Binder design against a DUF1801 domain

A phenylalanine on a helix of the target, with a tyrosine and a methionine beside it, offered the binder a hydrophobic patch bordered by strands and loops. The target was a DUF1801 domain-containing protein from a Chloroflexia bacterium, and the binder a two-helix miniprotein of 63 residues. All structures and binding outcomes here came from computer prediction, not measurement.

Target: MVLPARQPTDLGAVFAAYRPILEPYIARMTVIQDNERGLYLNTRSVMKNRQPLFFASIAINKNYVSFHLFPVYMYPDLLDGFEDLAKRMQGASCFNFRKVDPDQVEGMRALVAAGYRRLETEGDIASDGGQPRQSETSGPSGP

Starting binder: QRRLADKSDEERAELIELINALFQEEQRLFIRLRESPEDGEAAFDEYDERMRAFEELKAALAQ

The two are predicted to dock like this:
């Protein structure tokens, strides 16, 4: 007898569907991991505790693809207008995906863009115009 | 805008720095545990357990 009504999860395909959301940011970021199992991006900024400021990651876990977007911790009001995605969050911070839903892909794309723009306007990262808000340095070698 | 929104600006900044550091540590752990060939399924189980604990801590700090 054929098993359950839905197909086995293809997490590689899920990762491939969500990874393009972060690809436009790679050139502006420090890449910690970039392979078939994960993409992890730090900004080029350093926090007061001397750690690199995390931006976003997508990773294949055992039963789902995890998508983390750090700006949501810094500015929770970013979720205003993203109520469908907000209902899917695990805990305060994690979007877990087991399948490709085009509306959720586009929602995440918009949320990532909003998060990146928010970091720029708050001065957490340098703007393209070369106008730093909080930092006198262009970044130490540590990030 | 839960408990994090109720804290002073300095308290929120410190919690955000802690959460950021936990993400950096999770990434280092993920690479270390996942890349041992002899630890395949066990490495996944250990990684999942640590990620759940990190998620609980992050939720408590952000709430």
């Amino acid at each position: 007898m054929v098993l359950p009504a839905r197909q086995p999860t293809d997490l590689g395909a899920v990762f491939a569907a969500y990874r393009p959301i972060l690809e436009p940011y790679i050139a502006r970021m420090t890449v910690i991991q970039d392979n078939e199992r994960g993409l992890y991006l730090n900004t080029r900024s350093v926090m007061k505790n001397r750690q690199p400021l995390f931006f976003a990651s997508i990773a294949i876990n055992k039963n789902y693809v995890s998508f983390h977007l750090f700006p949501v911790y810094m500015y929770p009001d970013l979720l205003d207008g993203f109520e469908d995605l907000a209902k899917r969050m695990q805990g305060a911070s994690c979007f877990n995906f087991r399948k490709v839903d085009p509306d959720q892909v586009e929602g995440m794309r918009a949320l990532v863009a909003a998060g990146y723009r928010r970091l720029e306007t708050e001065g957490d990262i340098a703007s393209d115009g070369g106008q730093p808000r909080q930092s006198e340095t262009s970044g130490p070698s540590g990030p | 805008q839960r408990r994090l929104a109720d804290k002073s600006d300095e308290e929120r900044a410190e919690l955000i720095e802690l959460i950021n550091a936990l993400f950096q540590e999770e990434q280092r752990l993920f690479i270390r545990l996942r890349e041992s060939p002899e630890d395949g399924e066990a490495a996944f189980d250990e990684y999942d357990e640590r990620m759940r604990a990190f998620e609980e801590l992050k939720a408590a700090l952000a709430q």

The binder's first helix lay across the target's F70, Y73 and M74 and reached Y40 and Q33, while its second helix met the target's K62. Each step mutated the baseline, the best design so far. Mutated residues are always the binder's, and the partners they touch are the target's.

Step 1 made L4Y+Q27N+R34Q+F44W. L4, near the N-terminus, grazed Y73; on the first helix, Q27 hydrogen-bonded to Q33 and R34 sat near R37; on the second, F44 touched K62. Predicted affinity rose, and this became the baseline. Y4 bonded to Y73's backbone, N27 kept the Q33 bond, Q34 bonded to N35, and W44 met R37. Removing the repulsion between two arginines plausibly contributed.

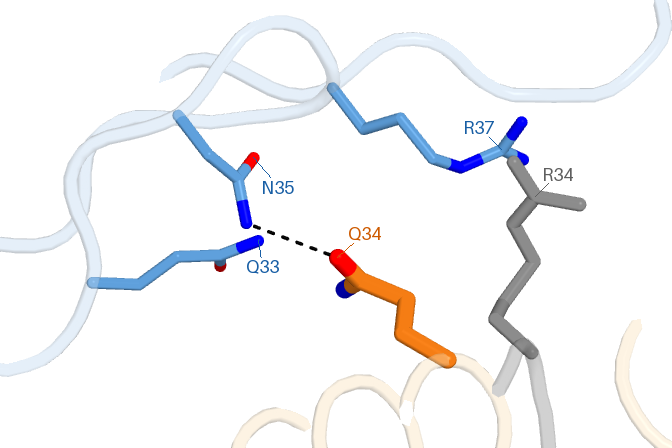
R34Q near the target's Q33, N35 and R37, with the old side chain gray, the new one orange and the target blue. Throughout, dashed lines are the polar contacts of just the one model drawn; the text follows the consensus of the predictions, so the two can differ.

Step 2 tried E17Y+F23I+D48E. On the first helix, E17 lay against M47 and N49, and F23 among F54, H68, F70 and Y73; D48, on the second, brushed K62. The variant was predicted to bind far worse. It had no reliable placement, so contacts could not identify the cause.

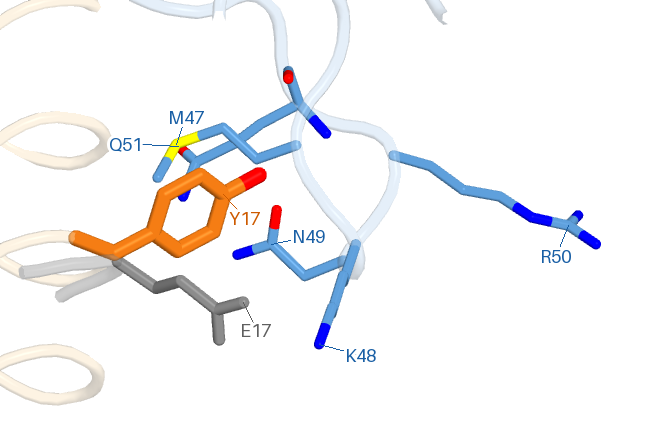
E17Y, overlaid on the earlier pose, with the target's M47 through Q51.

Step 3 introduced Q1R+Y4I+I16V+I19P. Q1 was free and Y4 bonded to Y73, while the first helix's I16 and I19 shared F70, reaching M74 and Y73 respectively. Predicted affinity fell sharply. V16 and P19 kept those partners, but I4 lost contact. Proline lacks a backbone NH and probably disturbed the helix.

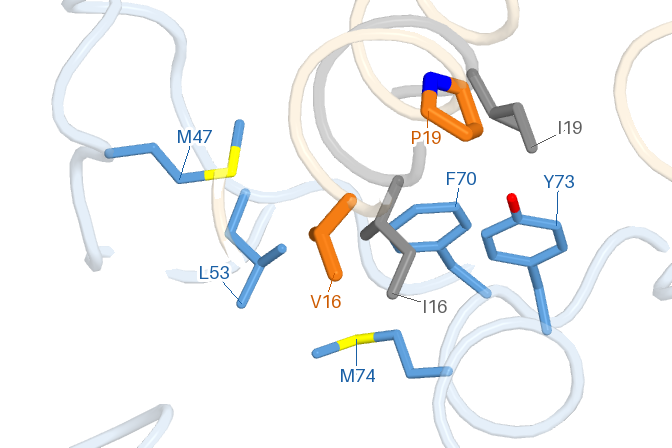
I16V and I19P with the target's F70, Y73 and M74.

Step 4 combined I19V+Q24H+E35A on the first helix. I19 touched F70 and Y73, Q24 bonded to Y40, N42 and P52's backbone, and E35 had no partner. This design was predicted to bind worse. H24 bonded to Y40 and P52, and V19 kept its partners, but the binder's F23 lost Y73. The smaller valine may have loosened the hydrophobic fit.

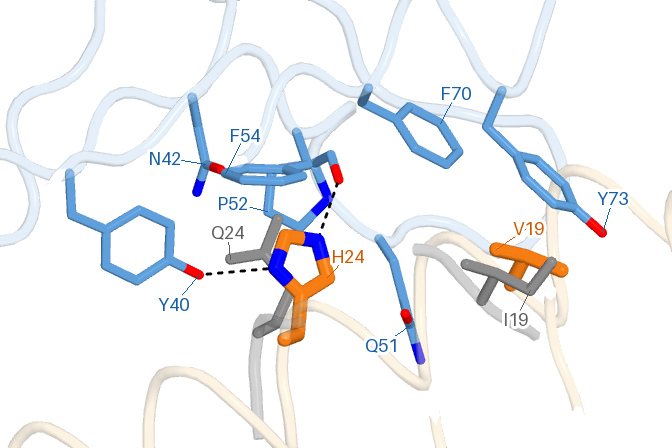
Q24H and I19V with the target's Y40, N42, P52, F70 and Y73.

Step 5 was A21Q+N27V+I31Y, also on the first helix. A21's backbone bonded to Q51, N27 bonded to Q33, and I31 rested against Q33. Predicted affinity fell. Q21 and Y31 merely touched their old partners, and V27 met I32 and Y40. Losing the hydrogen bonds may explain the decline.

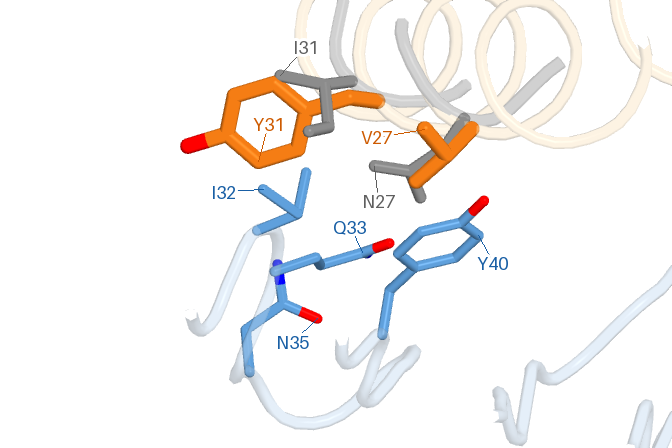
N27V and I31Y with the target's I32, Q33 and Y40.

Step 6 brought R3M+F23P+N27Q+D45E. R3 touched P76, F23 sat in the aromatic cluster, N27 bonded to Q33, and D45 formed a salt bridge with K62. Much worse binding was predicted, and the complex could not be placed with confidence. A mid-helix proline was the likeliest cause.

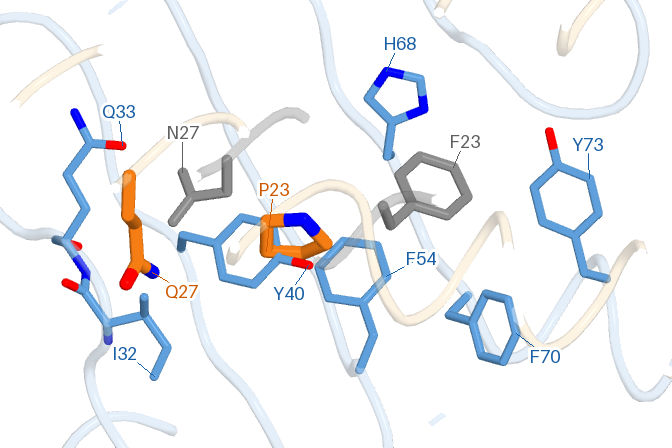
F23P and N27Q, overlaid on the earlier pose, with the target's Q33, Y40, F54 and F70.

Step 7 made Q24H+F30L+E41D+A62L. Q24 bonded to Y40, N42 and P52, and F30 touched Q33, R37 and the target's A59; E41 and A62, on the second helix, were free. The result was predicted to bind better and became the baseline. In a shifted pose, H24 bonded to Y40 and P52, L30 reached N61, D41 paired with K62, and L62 covered Y73. New ionic and hydrophobic contacts on the second helix probably helped. Q24H, also present in step 4, evidently did not decide the outcome alone.

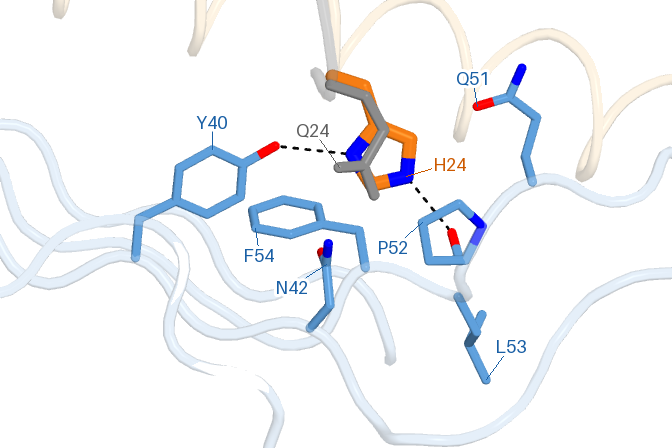
Q24H with the target's Y40, N42, P52 and F54.

Step 8 tested F23T+M51R+K58D+L62Y. F23 occupied the aromatic cluster, M51 on the second helix was free, and K58 and L62 flanked Y73. Predicted affinity dropped. T23 retained only F54, R51 bonded to Y64, D58 moved to A92, and Y62 lost contact. Uncovering Y73 was a plausible cost.

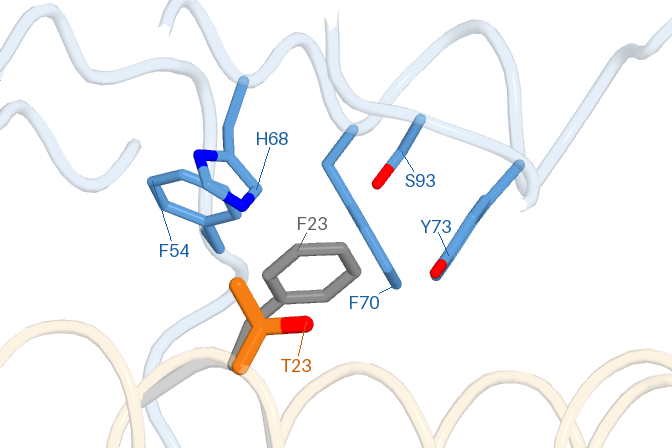
F23T with the target's F54, H68, F70 and Y73.

Step 9 applied F23Y+L30D+D45E+L62P. F23 had its aromatic partners, L30 touched the target's A59 and N61, D45 skimmed K62, and L62 covered Y73. The prediction was for far worse binding. Y23 bonded to S93 but left Y73, D30 hardly reached its partners, and E45 and P62 touched nothing. Replacing both leucines probably sacrificed useful nonpolar contact.

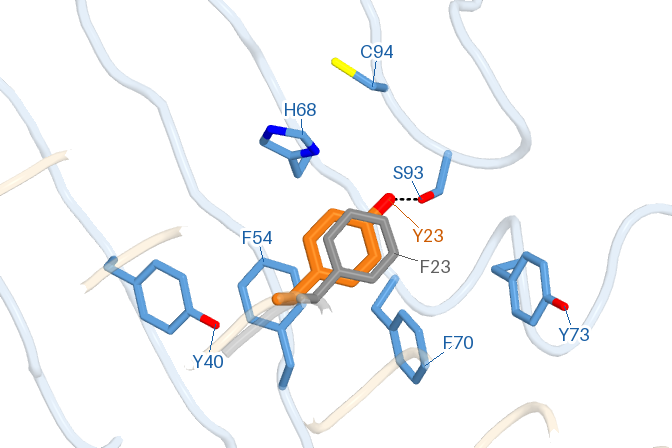
F23Y with the target's F54, H68, F70, Y73 and S93.

Step 10 made E14D+F23S+R52A+E55M. E14 and R52 had no partners, F23 remained among the aromatics, and E55 on the second helix bonded to Y73 and S93. Predicted affinity held about level, so the baseline stayed. S23 touched only F54, while M55 lay against Q90 and G91. The large ring at position 23 appeared dispensable, though M55 may have compensated.

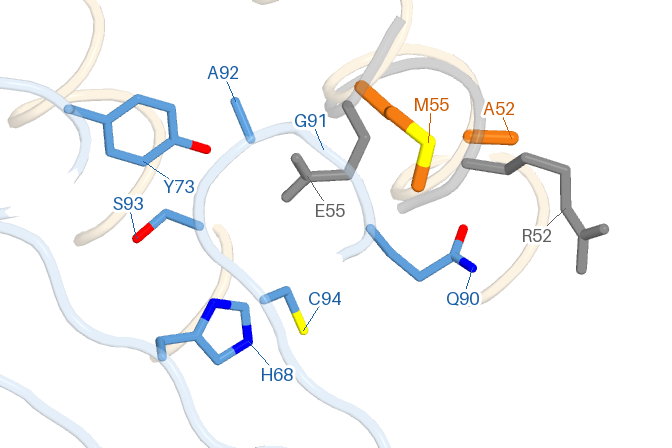
E55M and R52A with the target's Y73, Q90, G91 and S93.

Step 11 tried I31M+Y47P+E55L+L62M. I31 touched Q33 and Y40, Y47 grazed N61, E55 bonded to Y73 and S93, and L62 covered Y73. Predicted affinity fell steeply, with no dependable binding arrangement. Proline may have disrupted the second helix.

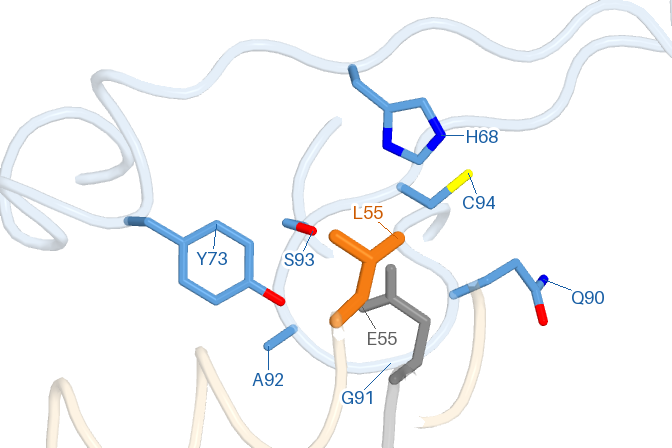
E55L, overlaid on the earlier pose, with the target's Y73, Q90 and S93.

Step 12 introduced N20Q+A21D+N27D+L62Q. N20, on the first helix, touched M47 and F70 and bonded to the backbone of P52 and F54; A21 was free, N27 touched Y40, and L62 touched Y73. The variant was predicted to bind much worse. Q20 kept the bonds, but the binder's H24 lost P52 and F54. The longer amide may have displaced the helix, while D27 put a charge against an aromatic ring.

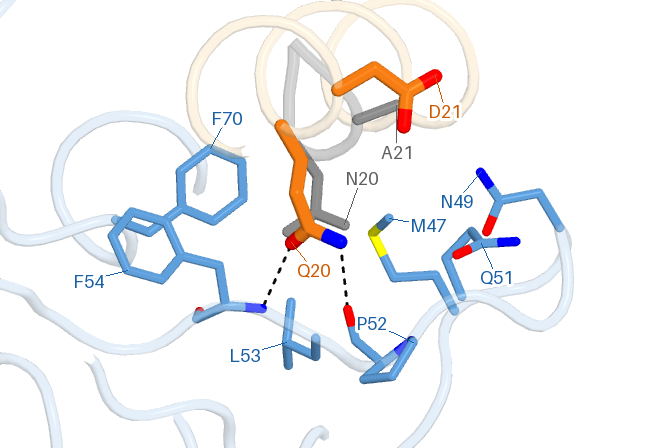
N20Q and A21D with the target's M47, P52, F54 and F70.

Step 13 combined I16T+I19A+N20L+N27D. I16, I19 and N20 surrounded F70, N20 also bonded to the target's backbone, and N27 touched Y40. A large fall in predicted affinity followed, and no trustworthy complex emerged. Reduced hydrophobic cover and leucine's inability to make side-chain hydrogen bonds were likely contributors.

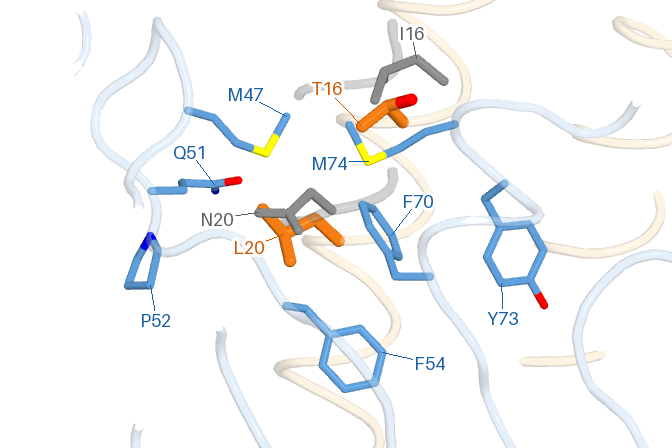
N20L and I16T with the target's P52, F54, F70 and M74.

Step 14 was F23S+D48E+M51K+K58M. F23 sat among the aromatics, D48 brushed Y64, M51 was free, and K58 lay against Y73. Predicted affinity was essentially unchanged, and the baseline stayed. S23 kept F54, E48 and K51 bonded to Y64, and M58 scarcely reached Y73. Gains and losses may have cancelled.

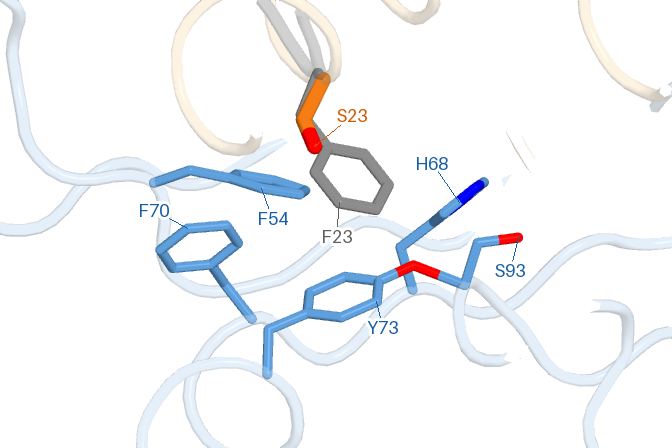
F23S with the target's F54, H68, F70 and Y73.

Step 15 made F23S+D48E+M51K, replacing the same aromatic contacts at F23, the faint Y64 contact at D48, and the unengaged M51. This design was predicted to bind better and became the baseline. E48 bonded to Y64, K51 touched Y64 and bonded to Q90, and the binder's E26 and E55 bonded to H68. The small serine may have opened access to H68. Only K58M separated this design from step 14, so lysine was favored there, probably for its contact with Y73.

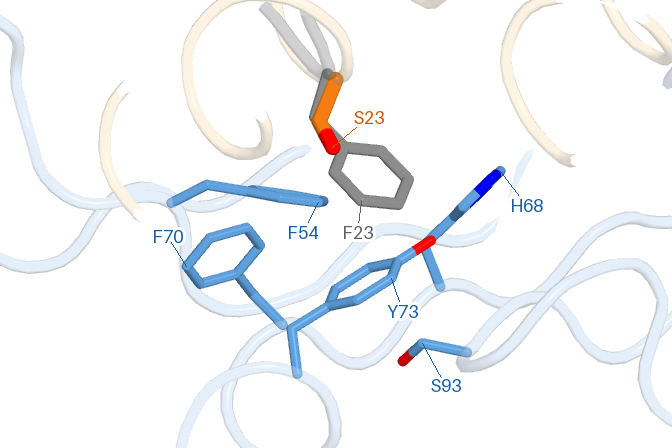
F23S with the target's F54, H68, F70, Y73 and S93.

Step 16 tested N20S+R52A+E55Q. N20 bonded to the backbone of P52 and F54, R52 grazed Q90, and E55 bonded to H68 and Y73. Predicted affinity fell a long way. S20 lost the F54 bond, Q55 kept only H68, and the binder's K51 left Y64 and Q90. Serine was probably too short to bridge both backbone groups.

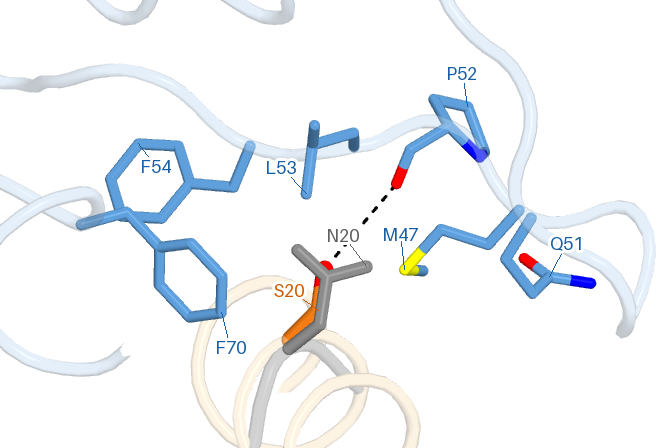
N20S with the target's M47, P52, F54 and F70.

Step 17 applied E17Y+I19K+H24Y+Q34E. E17 held the loop at M47, I19 touched F70 and Y73, H24 bonded to Y40 and P52, and Q34 bonded to Q33, R37 and I60. Far worse binding was predicted. The binder sat differently, with Y17 and Y24 at F70, K19 out of contact and E34 paired with K48. Charge at a hydrophobic position and bulky rings at polar ones probably spoiled the original fit.

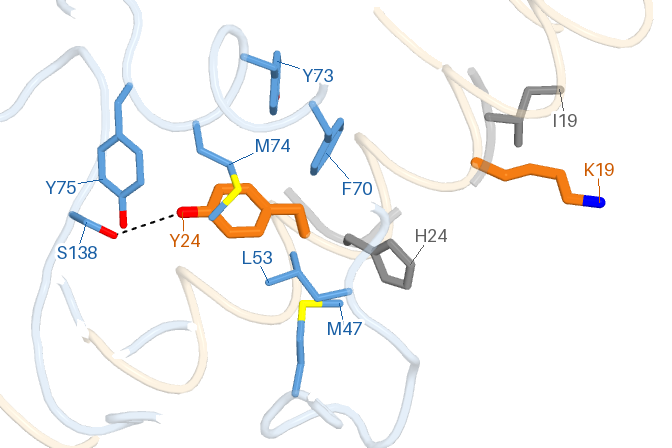
H24Y and I19K, with the old binder overlaid on the new pose, near the target's F70, Y73 and M74.

Step 18 made A21D+E35A+A59M. A21 brushed Q51, E35 was free, and the binder's A59 touched G91. Predicted affinity stayed about the same, and the baseline was kept. D21 bonded to N49 and M59 still touched G91, but the binder's E55 lost H68. These peripheral positions seemed tolerant.

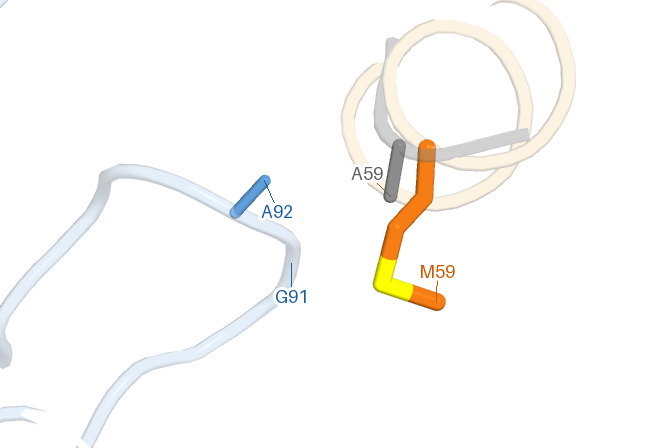
A59M with the target's G91 and A92.

The best design was that of step 15, carrying the mutations of steps 1, 7 and 15. It had a confidently modelled interface and was predicted to bind far better than the start.

Final binder: QRRYADKSDEERAELIELINALSHEENRLLIRLQESPEDGDAAWDEYEERKRAFEELKAALLQ

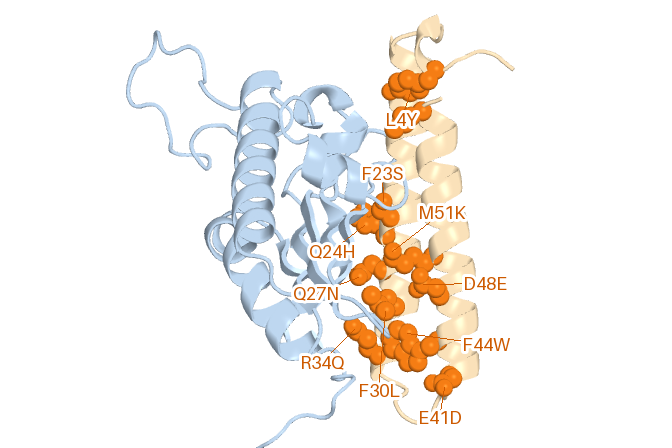
The final complex, with the target pale blue, the binder pale orange and the changed side chains as orange spheres.

Because mutations came in groups, most individual preferences remained inferences. The predictions favored covering the target's F70, Y73 and M74 with the binder's hydrophobic I16, I19 and L62, supported by the long side chain of K58. They favored asparagine at binder position 20, sized to bond to the target's backbone at P52 and F54, with E17 at the neighboring loop and the polar H24 and neutral N27 against Y40. Position 23 did not need a ring, and a small serine served in the best design.

Around this core, the predictions favored the neutral Q34 beside the target's R37, the acidic D41 and D45 at K62, E48 and K51 at Y64, and E26 and E55 at H68. They disfavored designs with proline in either helix, a replacement for N20, aspartate at position 27, tyrosine at position 17, or smaller or charged residues in place of I16 and I19.